# Nanobody substitutions at a helix and loop surface of a reactive intermediate/imine deaminase

The target is a reactive intermediate/imine deaminase from Bacteroidota, and the binder is a 123-residue nanobody (VHH). Every structure and binding effect described here comes from computation rather than measurement.

Target sequence: MSNKIPYSPSLKTNDLLFISGQVGIDPAISKLKNESFESELRQVMDNLLTELKAHGLSFQDLVSTVIYLKDMKQYTELNNVYGSYFNGTYPTRTCIAVTDLPVGASVEISGIAQLK

Starting nanobody: QVQLQESGGGLVQAGGSLRLSCAASGRLSLRILMGWFRQAPGKEREFVTAINWSTGSTNYADSVKGRFTISRDNAKNTAYLQMNSLKPEDTAVYYCAGIDFDASAGRVRPKYWGQGTQVTVSS

Here is the predicted structure of the unmutated complex.
């Protein structure tokens, strides 16, 4: 069965790892973890960390993120939860509101990390 | 290809404990979840728990939260399910599952299944 979607989960170049946008799909059950915005966002962060760890990296190696929100009213909660994954030093960040996201997601995050 | 070997099932009285093991052969990708599903007679197979192999994050079905604990031993490529405070309702065949993380985002997700192990909780 062919189910190819035309993107790479991540790609290395010279000194950088480019990470495709992550949504809050729980891979164990292939469903959005949407009990709350926080639960969905924590799943996004876990999926992002999975890609980082596949390349021997952690959140400390992120240099840039782009955050897409369905509803900017979630901005304060976004900052609280997202920020808890960093130790006072943050990647650069763009956060914008969008009309829609894949699979009915409320948040999607892409990133760029520095390779070690 | 990942192959899963389960062990640890059996008969136990209500309130008792069992520990299931799921040993994976071959090299586990850092992009894999390992976990358990269960199937009681006449019912559909249902999610019990899983652990993200790389991050250590865990999920539990509501019916087992606080009673079951999943863990991993990366050196042995083995996941463990500690089942405490067992109830007759926990009686089922428990299937270890491996889920390739890269196949999850809008794709058909291959799952690797163990052979199943019977857990029977008598009252």
């Amino acid at each position: 069965m062919s189910n190819k979607i035309p993107y790479s989960p991540s790609l290395k170049t010279n000194d950088l790892l480019f990470i495709s946008g992550q949504v809050g799909i729980d891979p164990a059950i292939s469903k959005l973890k949407n009990e709350s915005f926080e639960s969905e966002l924590r799943q996004v962060m876990d999926n992002l960390l999975t890609e980082l760890k596949a390349h021997g990296l952690s959140f400390q190696d992120l240099v840039s993120t782009v955050i897409y929100l369905k509803d900017m009213k979630q901005y304060t909660e976004l900052n609280n939860v997202y920020g808890s994954y960093f130790n006072g030093t943050y990647p650069t960040r763009t956060c914008i509101a969008v009309t829609d996201l894949p699979v009915g997601a409320s948040v999607e995050i892409s990133g760029i990390a520095q390779l070690k | 290809q990942v192959q899963l070997q389960e062990s640890g099932g059996g008969l136990v009285q209500a309130g008792g404990s069992l520990r299931l093991s799921c040993a994976a052969s071959g090299r586990l990708s850092l992009r894999i979840l390992m976990g358990w599903f269960r199937q009681a007679p006449g019912k559909e197979r249902e999610f019990v728990t899983a652990i993200n192999w790389s991050t250590g994050s865990t999920n539990y079905a509501d019916s087992v939260k606080g009673r079951f604990t999943i863990s991993r031993d990366n050196a042995k490529n083995t996941a463990y399910l500690q089942m405490n405070s067992l109830k007759p309702e926990d009686t089922a065949v428990y299937y270890c599952a491996g889920i390739d993380f890269d196949a999850s985002a809008g794709r058909v997700r291959p799952k690797y299944w163990g052979q199943g192990t019977q857990v029977t909780v008598s009252s």

The site comprises a helix running from target Arg42 to Ala54, a neighbouring loop containing Ile25, Pro27 and Ala28, and the N-terminal segment. Residues are numbered sequentially along each chain, without an antibody numbering scheme. All substitutions are in the binder, and each design is made from and compared with the best design so far, initially the starting nanobody.

## CDR3 and the CDR2 contacts with the helix

Design 1 introduces S104D and R109Y in CDR3 and is predicted to be strongly deleterious. The nanobody can no longer be placed reliably on the target. Neither original residue makes a steady contact, so the contacts do not explain this. Both substitutions make the loop more negative, which may matter on a site bearing several acidic residues.

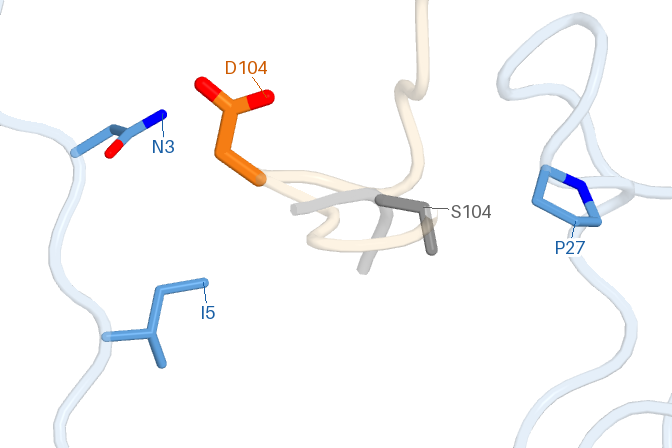
S104D, with the variant overlaid on the earlier pose, near target Asn3, Ile5 and Pro27 (old side chain gray, new orange, target residues blue). In every panel, a dashed line is a polar contact in that particular model; the discussion ignores those that don't recur across predictions.

In design 2, T55H, S57W and N59G in CDR2 accompany I99V in CDR3. The set is predicted to be highly deleterious, and no dependable complex emerges. Binder Thr55 and Ser57 originally hydrogen-bond to target Asp46, Asn59 bonds to target Asp26 and Lys33, and Ile99 rests on target Ala28. Replacing so much of this polar network at once may be the cause.

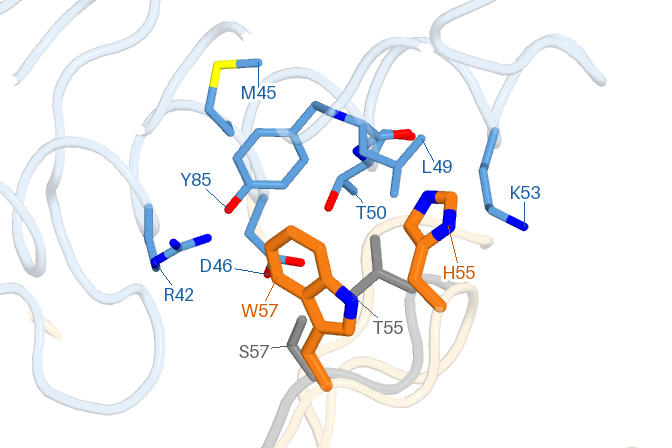
T55H and S57W, overlaid on the earlier pose, with target Arg42, Asp46, Leu49 and Thr50.

## CDR1 and its CDR3 partners

Design 3 combines R31Y in CDR1 with I99F, R107V and R109Q in CDR3, a combination predicted to be strongly deleterious. Its binding mode is uncertain. Tyrosine cannot reproduce the salt bridge from binder Arg31 to target Glu51, and the contacts of Ile99 with target Ala28 and Arg107 with target Ile5 are also put at risk.

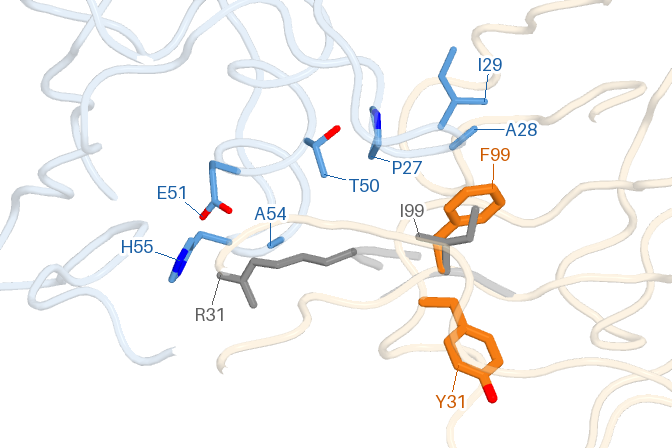
R31Y and I99F, overlaid on the earlier pose, with target Pro27, Ala28, Glu51 and Ala54.

For design 4, the effect of L30I, L33Q, F101W and S104R is predicted to be neutral. Binder Ile30 still touches target Ala54, and Gln33 still lies against target Pro27 and Ala28. Binder Trp101 keeps target Pro27 but trades Asn47 and Thr50 for Ile25.

Binder Arg104, replacing an unengaged serine, packs against target Lys4, Tyr7 and Pro9 and forms a main-chain hydrogen bond with Ile5, although its charge sits close to that of Lys4. Binder Asp102 gains a salt bridge to the same lysine, while Arg31 shifts its packing from target Glu51 to Thr50. Gains and losses appear to cancel, and the starting nanobody is retained.

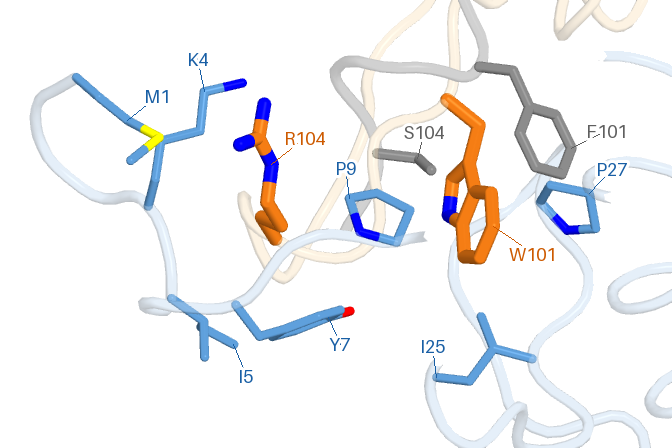
S104R and F101W, with the old binder overlaid on the new pose, near target Lys4, Tyr7, Ile25 and Pro27.

Design 5 carries L33P, N52K, G106A and R107Q. These are predicted to be severely deleterious, leaving no credible docked structure. Binder Asn52 in CDR2 hydrogen-bonds to target Asp46 and Thr50, an arrangement that the longer lysine probably cannot match. Proline may also distort the backbone where binder Leu33 meets the target loop.

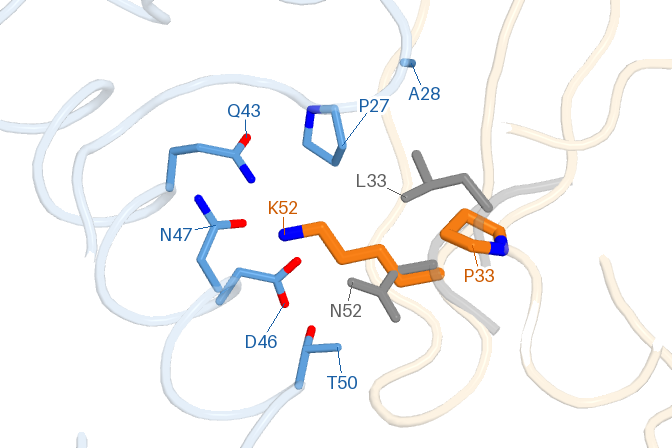
N52K and L33P, overlaid on the earlier pose, with target Pro27, Ala28, Asp46 and Thr50.

With L30Y, R31Q, L33Y and K111M, design 6 is predicted to be strongly deleterious, and its placement is unreliable. Glutamine removes the charge that pairs with target Glu51, while tyrosines replace the binder leucines lying on target Ala54 and on Pro27 and Ala28. Binder Lys111 has no steady contact to lose.

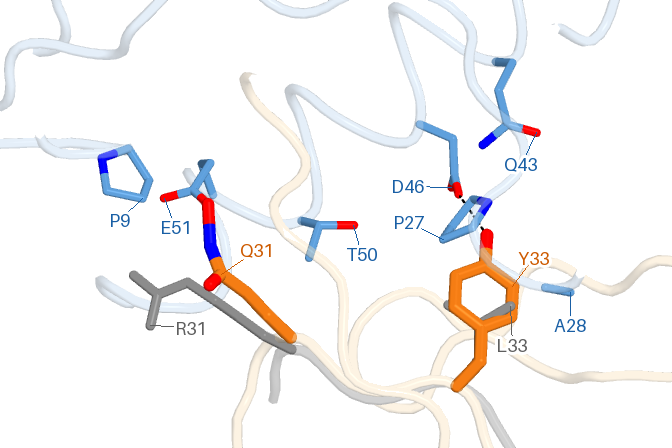
R31Q and L33Y with target Pro27, Ala28, Thr50 and Glu51.

Design 7 makes L30M, R31Y, S57Y and V108T, together predicted to be highly deleterious. The models do not settle on a trustworthy pose. As in designs 3 and 6, the positive charge facing target Glu51 disappears, which suggests a shared cause, although binder Ser57, a partner of target Asp46, is replaced too.

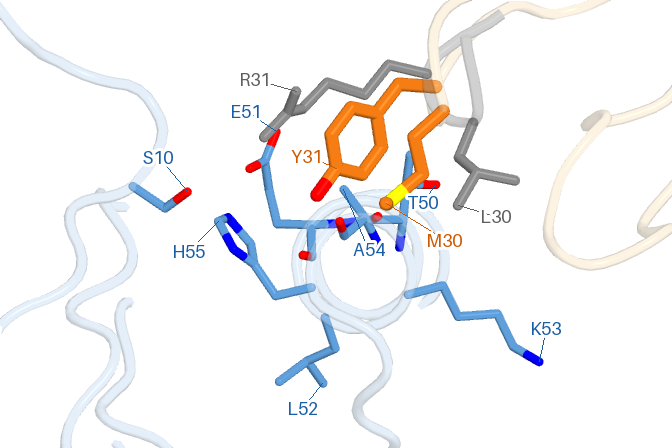
R31Y and L30M, overlaid on the earlier pose, with target Thr50, Glu51 and Ala54.

The CDR3 pair I99N and V108H, design 8, is predicted to be strongly deleterious and gives no well-defined complex. Binder Val108 has no steady contact in the starting design, whereas Ile99 packs on target Ala28. A polar amide is plausibly a poor partner for that methyl group, though the histidine may contribute.

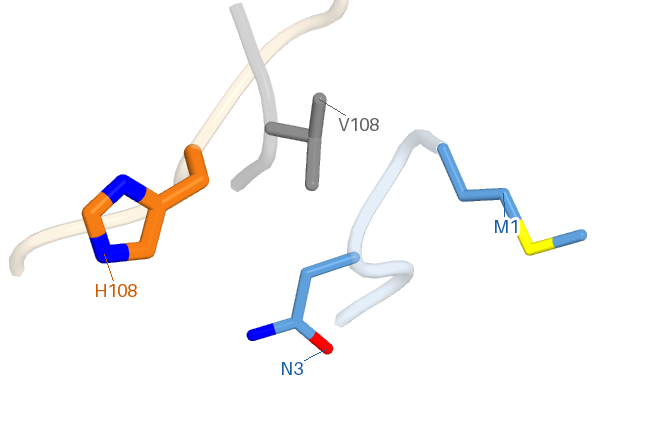
V108H with target Met1 and Asn3.

## CDR2 and CDR3 between helix and loop

Design 9 brings together L33A, N59D, F101E and R109P and is predicted to be severely deleterious. No pose can be assigned with confidence. Binder Leu33 and Phe101 both originally cover target Pro27; alanine offers less surface, and glutamate puts a charge against the nonpolar ring. Binder Asp59 could also repel target Asp26.

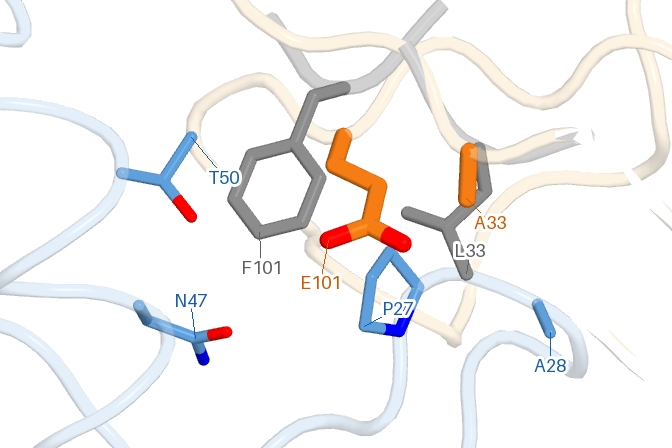
F101E and L33A, overlaid on the earlier pose, with target Pro27, Ala28, Asn47 and Thr50.

In design 10, N52K, N59D, I99T and R107Y are predicted to be strongly deleterious, with the binding geometry unresolved. Both binder asparagines donate or accept hydrogen bonds across the interface. Their charged replacements may be poor substitutes even where a complementary charge, such as target Asp46, is nearby.

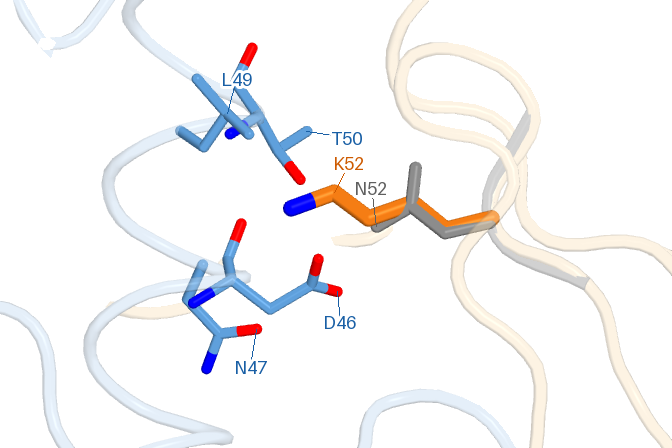
N52K, overlaid on the earlier pose, with target Asp46, Asn47, Leu49 and Thr50.

Design 11 contains T55G, S57R, F101Y and R109T. The group is predicted to be highly deleterious and lacks a convincing bound model. Glycine removes both the hydroxyl of binder Thr55, suited to bonding with target Asp46, and its side-chain surface against Leu49 and Thr50. Binder Arg57 might also be repelled by target Arg42.

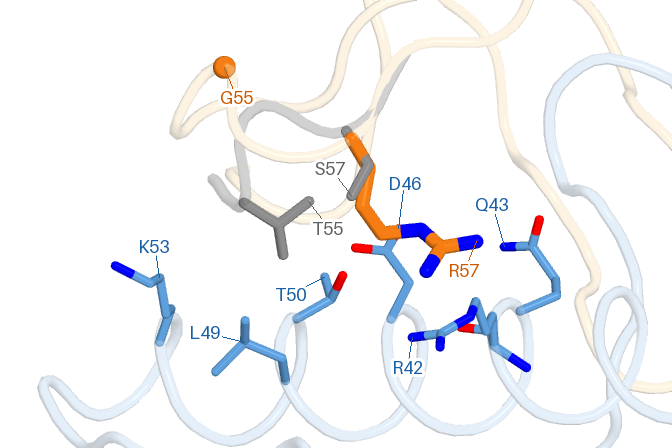
T55G and S57R, overlaid on the earlier pose, with target Arg42, Asp46, Leu49 and Thr50.

## The helix face and the CDR3 tip

N52Y, T55P and G106F make up design 12, which is predicted to be strongly deleterious. Its orientation on the target remains in doubt. Binder Gly106 has no steady contact, but Asn52 and Thr55 both bond to target Asp46, and a bulky ring and a proline are unlikely to preserve that geometry.

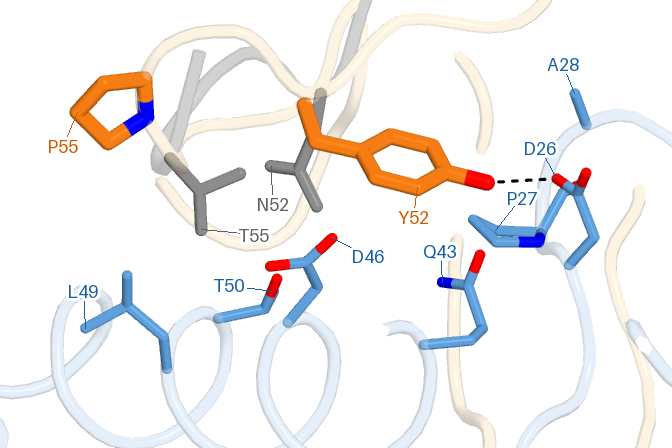
N52Y and T55P with target Asp46, Leu49 and Thr50.

R31K, A103G and G106F make up design 13, which is predicted to be beneficial. Binder Lys31 preserves the salt bridge to target Glu51 and adds packing on Thr50, while position 103 remains unengaged. Binder Phe106 reaches target Ile25 and Val103, nonpolar side chains that suit an aromatic ring. Its presence here suggests that the CDR2 substitutions account for the result of design 12. All three substitutions are carried forward.

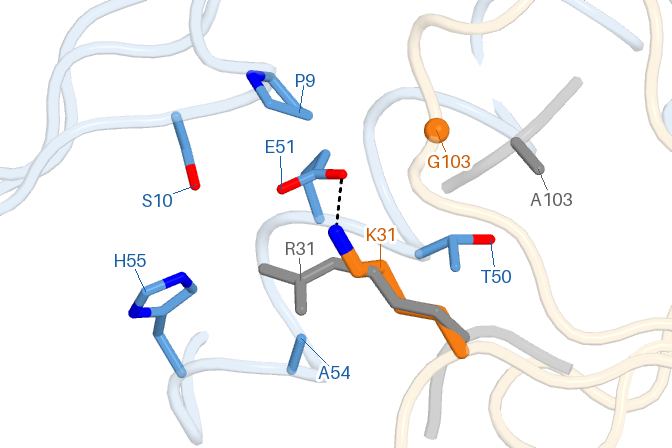
R31K and A103G with target Thr50, Glu51 and Ala54.

Design 14 adds S57F and D100E and is predicted to be strongly beneficial. Binder Phe57 exchanges the serine's hydrogen bond to target Asp46 for packing across Arg42, Gln43 and Asp46, whose side-chain stems can support a ring. Binder Asn59 gains a hydrogen bond to target Gln43 and packing on Lys33. Meanwhile, binder Lys31 stops packing on target Glu51, and framework Lys65 approaches the like-charged target Lys33.

Binder position 100 makes no steady contact before or after, so the phenylalanine is the likelier source, although it is not isolated. Tryptophan and tyrosine at position 57 fared poorly, but alongside other substitutions. This becomes the best design so far.

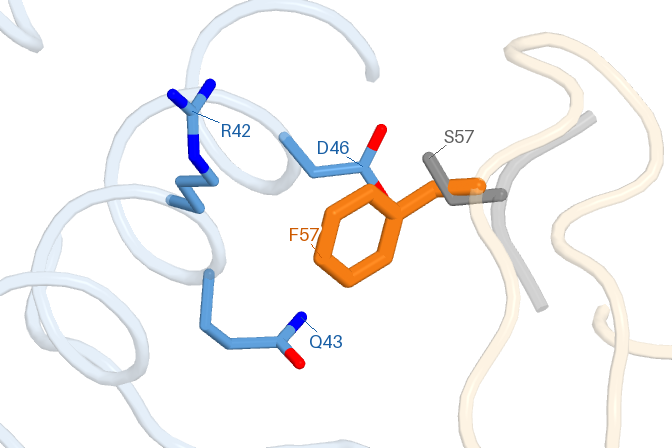
S57F with target Arg42, Gln43 and Asp46.

## Contacts around target Pro27 and Ala28

Design 15 introduces A50Y in CDR2 with I99V and V108M, and is predicted to be strongly deleterious. Where alanine only grazes target Ala28, binder Tyr50 packs on Asp26 and Ala28 and hydrogen-bonds to Asp26. However, binder Val99 gives up target Ala28 and merely brushes Pro27. Binder Met108 keeps target Pro27 but lacks the backbone hydrogen bond that Val108 now makes to target Ser30.

Packing is also lost between binder Phe47 and target Ala28, and between binder Asn59 and target Asp26 and Lys33. The tyrosine may gain its contacts by displacing its neighbours. Design 14 is retained.

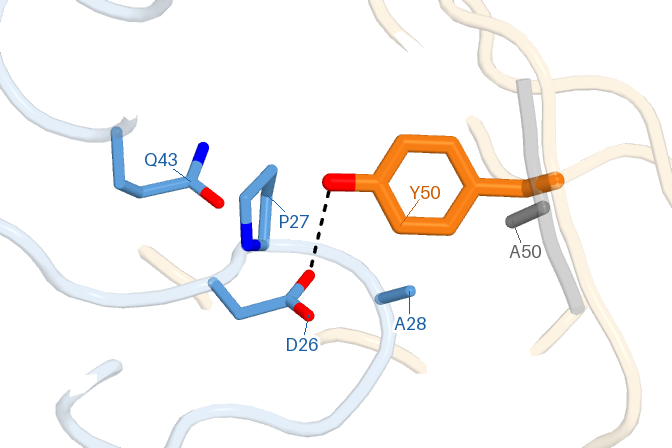
A50Y with target Asp26, Pro27, Ala28 and Gln43.

For design 16, L33T and F101L are predicted to be highly deleterious. Binder Thr33 has only slight contact with target Pro27 and Ala28, and Leu101 scarcely reaches Pro27 and loses Thr50. Both side chains are smaller than those they replace, so they probably leave the loop poorly covered. Neither is kept.

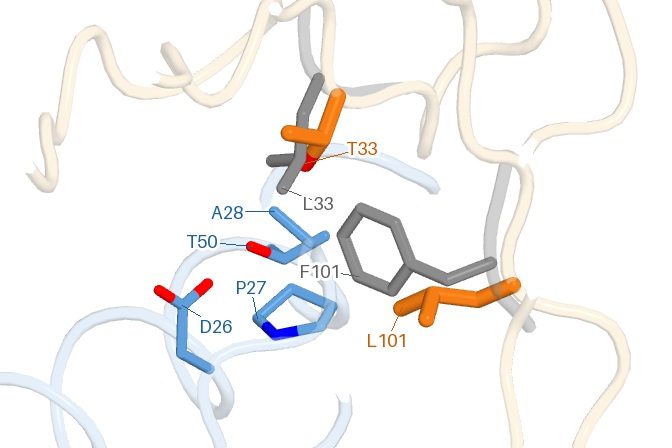
L33T and F101L with target Asp26, Pro27, Ala28 and Thr50.

Design 17 combines L33H, F101Y, A105L and P110Y and is predicted to be beneficial. Binder His33 maintains packing on target Pro27 and Ala28, and Tyr101 keeps Pro27 while releasing Thr50. Binder Leu105, replacing an unengaged alanine, reaches target Val23, Ile25 and Asn47; Tyr110 makes no steady contact. The leucine's largely nonpolar contacts may outweigh the packing lost by binder Lys31, Phe47 and Ser54 on target Thr50, Ala28 and Lys53, respectively. All four substitutions are kept.

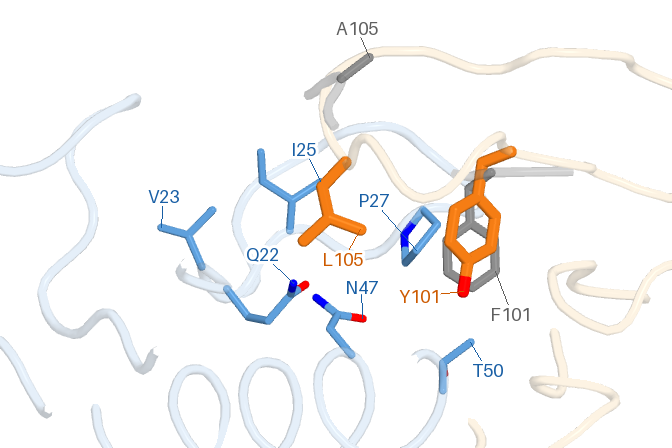
A105L and F101Y, with the old binder overlaid on the new pose, near target Val23, Ile25, Pro27 and Asn47.

## The interface as a whole

Design 17 is the best overall, with a confidently modelled interface and a large predicted advantage over the start. It carries R31K, L33H, S57F, D100E, F101Y, A103G, A105L, G106F and P110Y.

Final nanobody: QVQLQESGGGLVQAGGSLRLSCAASGRLSLKIHMGWFRQAPGKEREFVTAINWSTGFTNYADSVKGRFTISRDNAKNTAYLQMNSLKPEDTAVYYCAGIEYDGSLFRVRYKYWGQGTQVTVSS

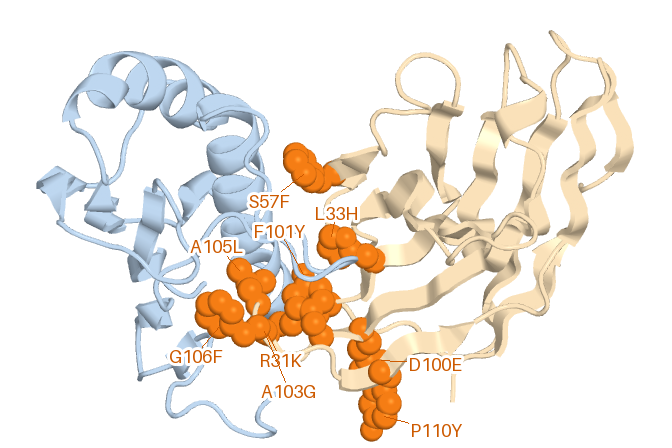
The final complex, with the target pale blue, the binder pale orange and side chains differing from the start as orange spheres.

Along the target helix, the predictions favor a positive side chain at binder position 31 opposite Glu51, Asn52 and Thr55 bonding to target Asp46, and phenylalanine at 57 lying over target Arg42 and Gln43. Binder Asn59 links target Gln43 to Asp26 and Lys33.

On the target loop, they favor isoleucine at binder position 99 against Ala28, with a medium-sized side chain at 33 and an aromatic one at 101 covering Pro27. Large nonpolar residues at binder positions 105 and 106 suit the patch formed by target Val23, Ile25, Val103 and Ile5.

The predictions argue against removing the charge at binder position 31, replacing Asn52, Thr55, Asn59 or Ile99, shrinking positions 33 and 101, and possibly adding bulk at 50. Because every design changes several residues, these preferences are inferences from combinations.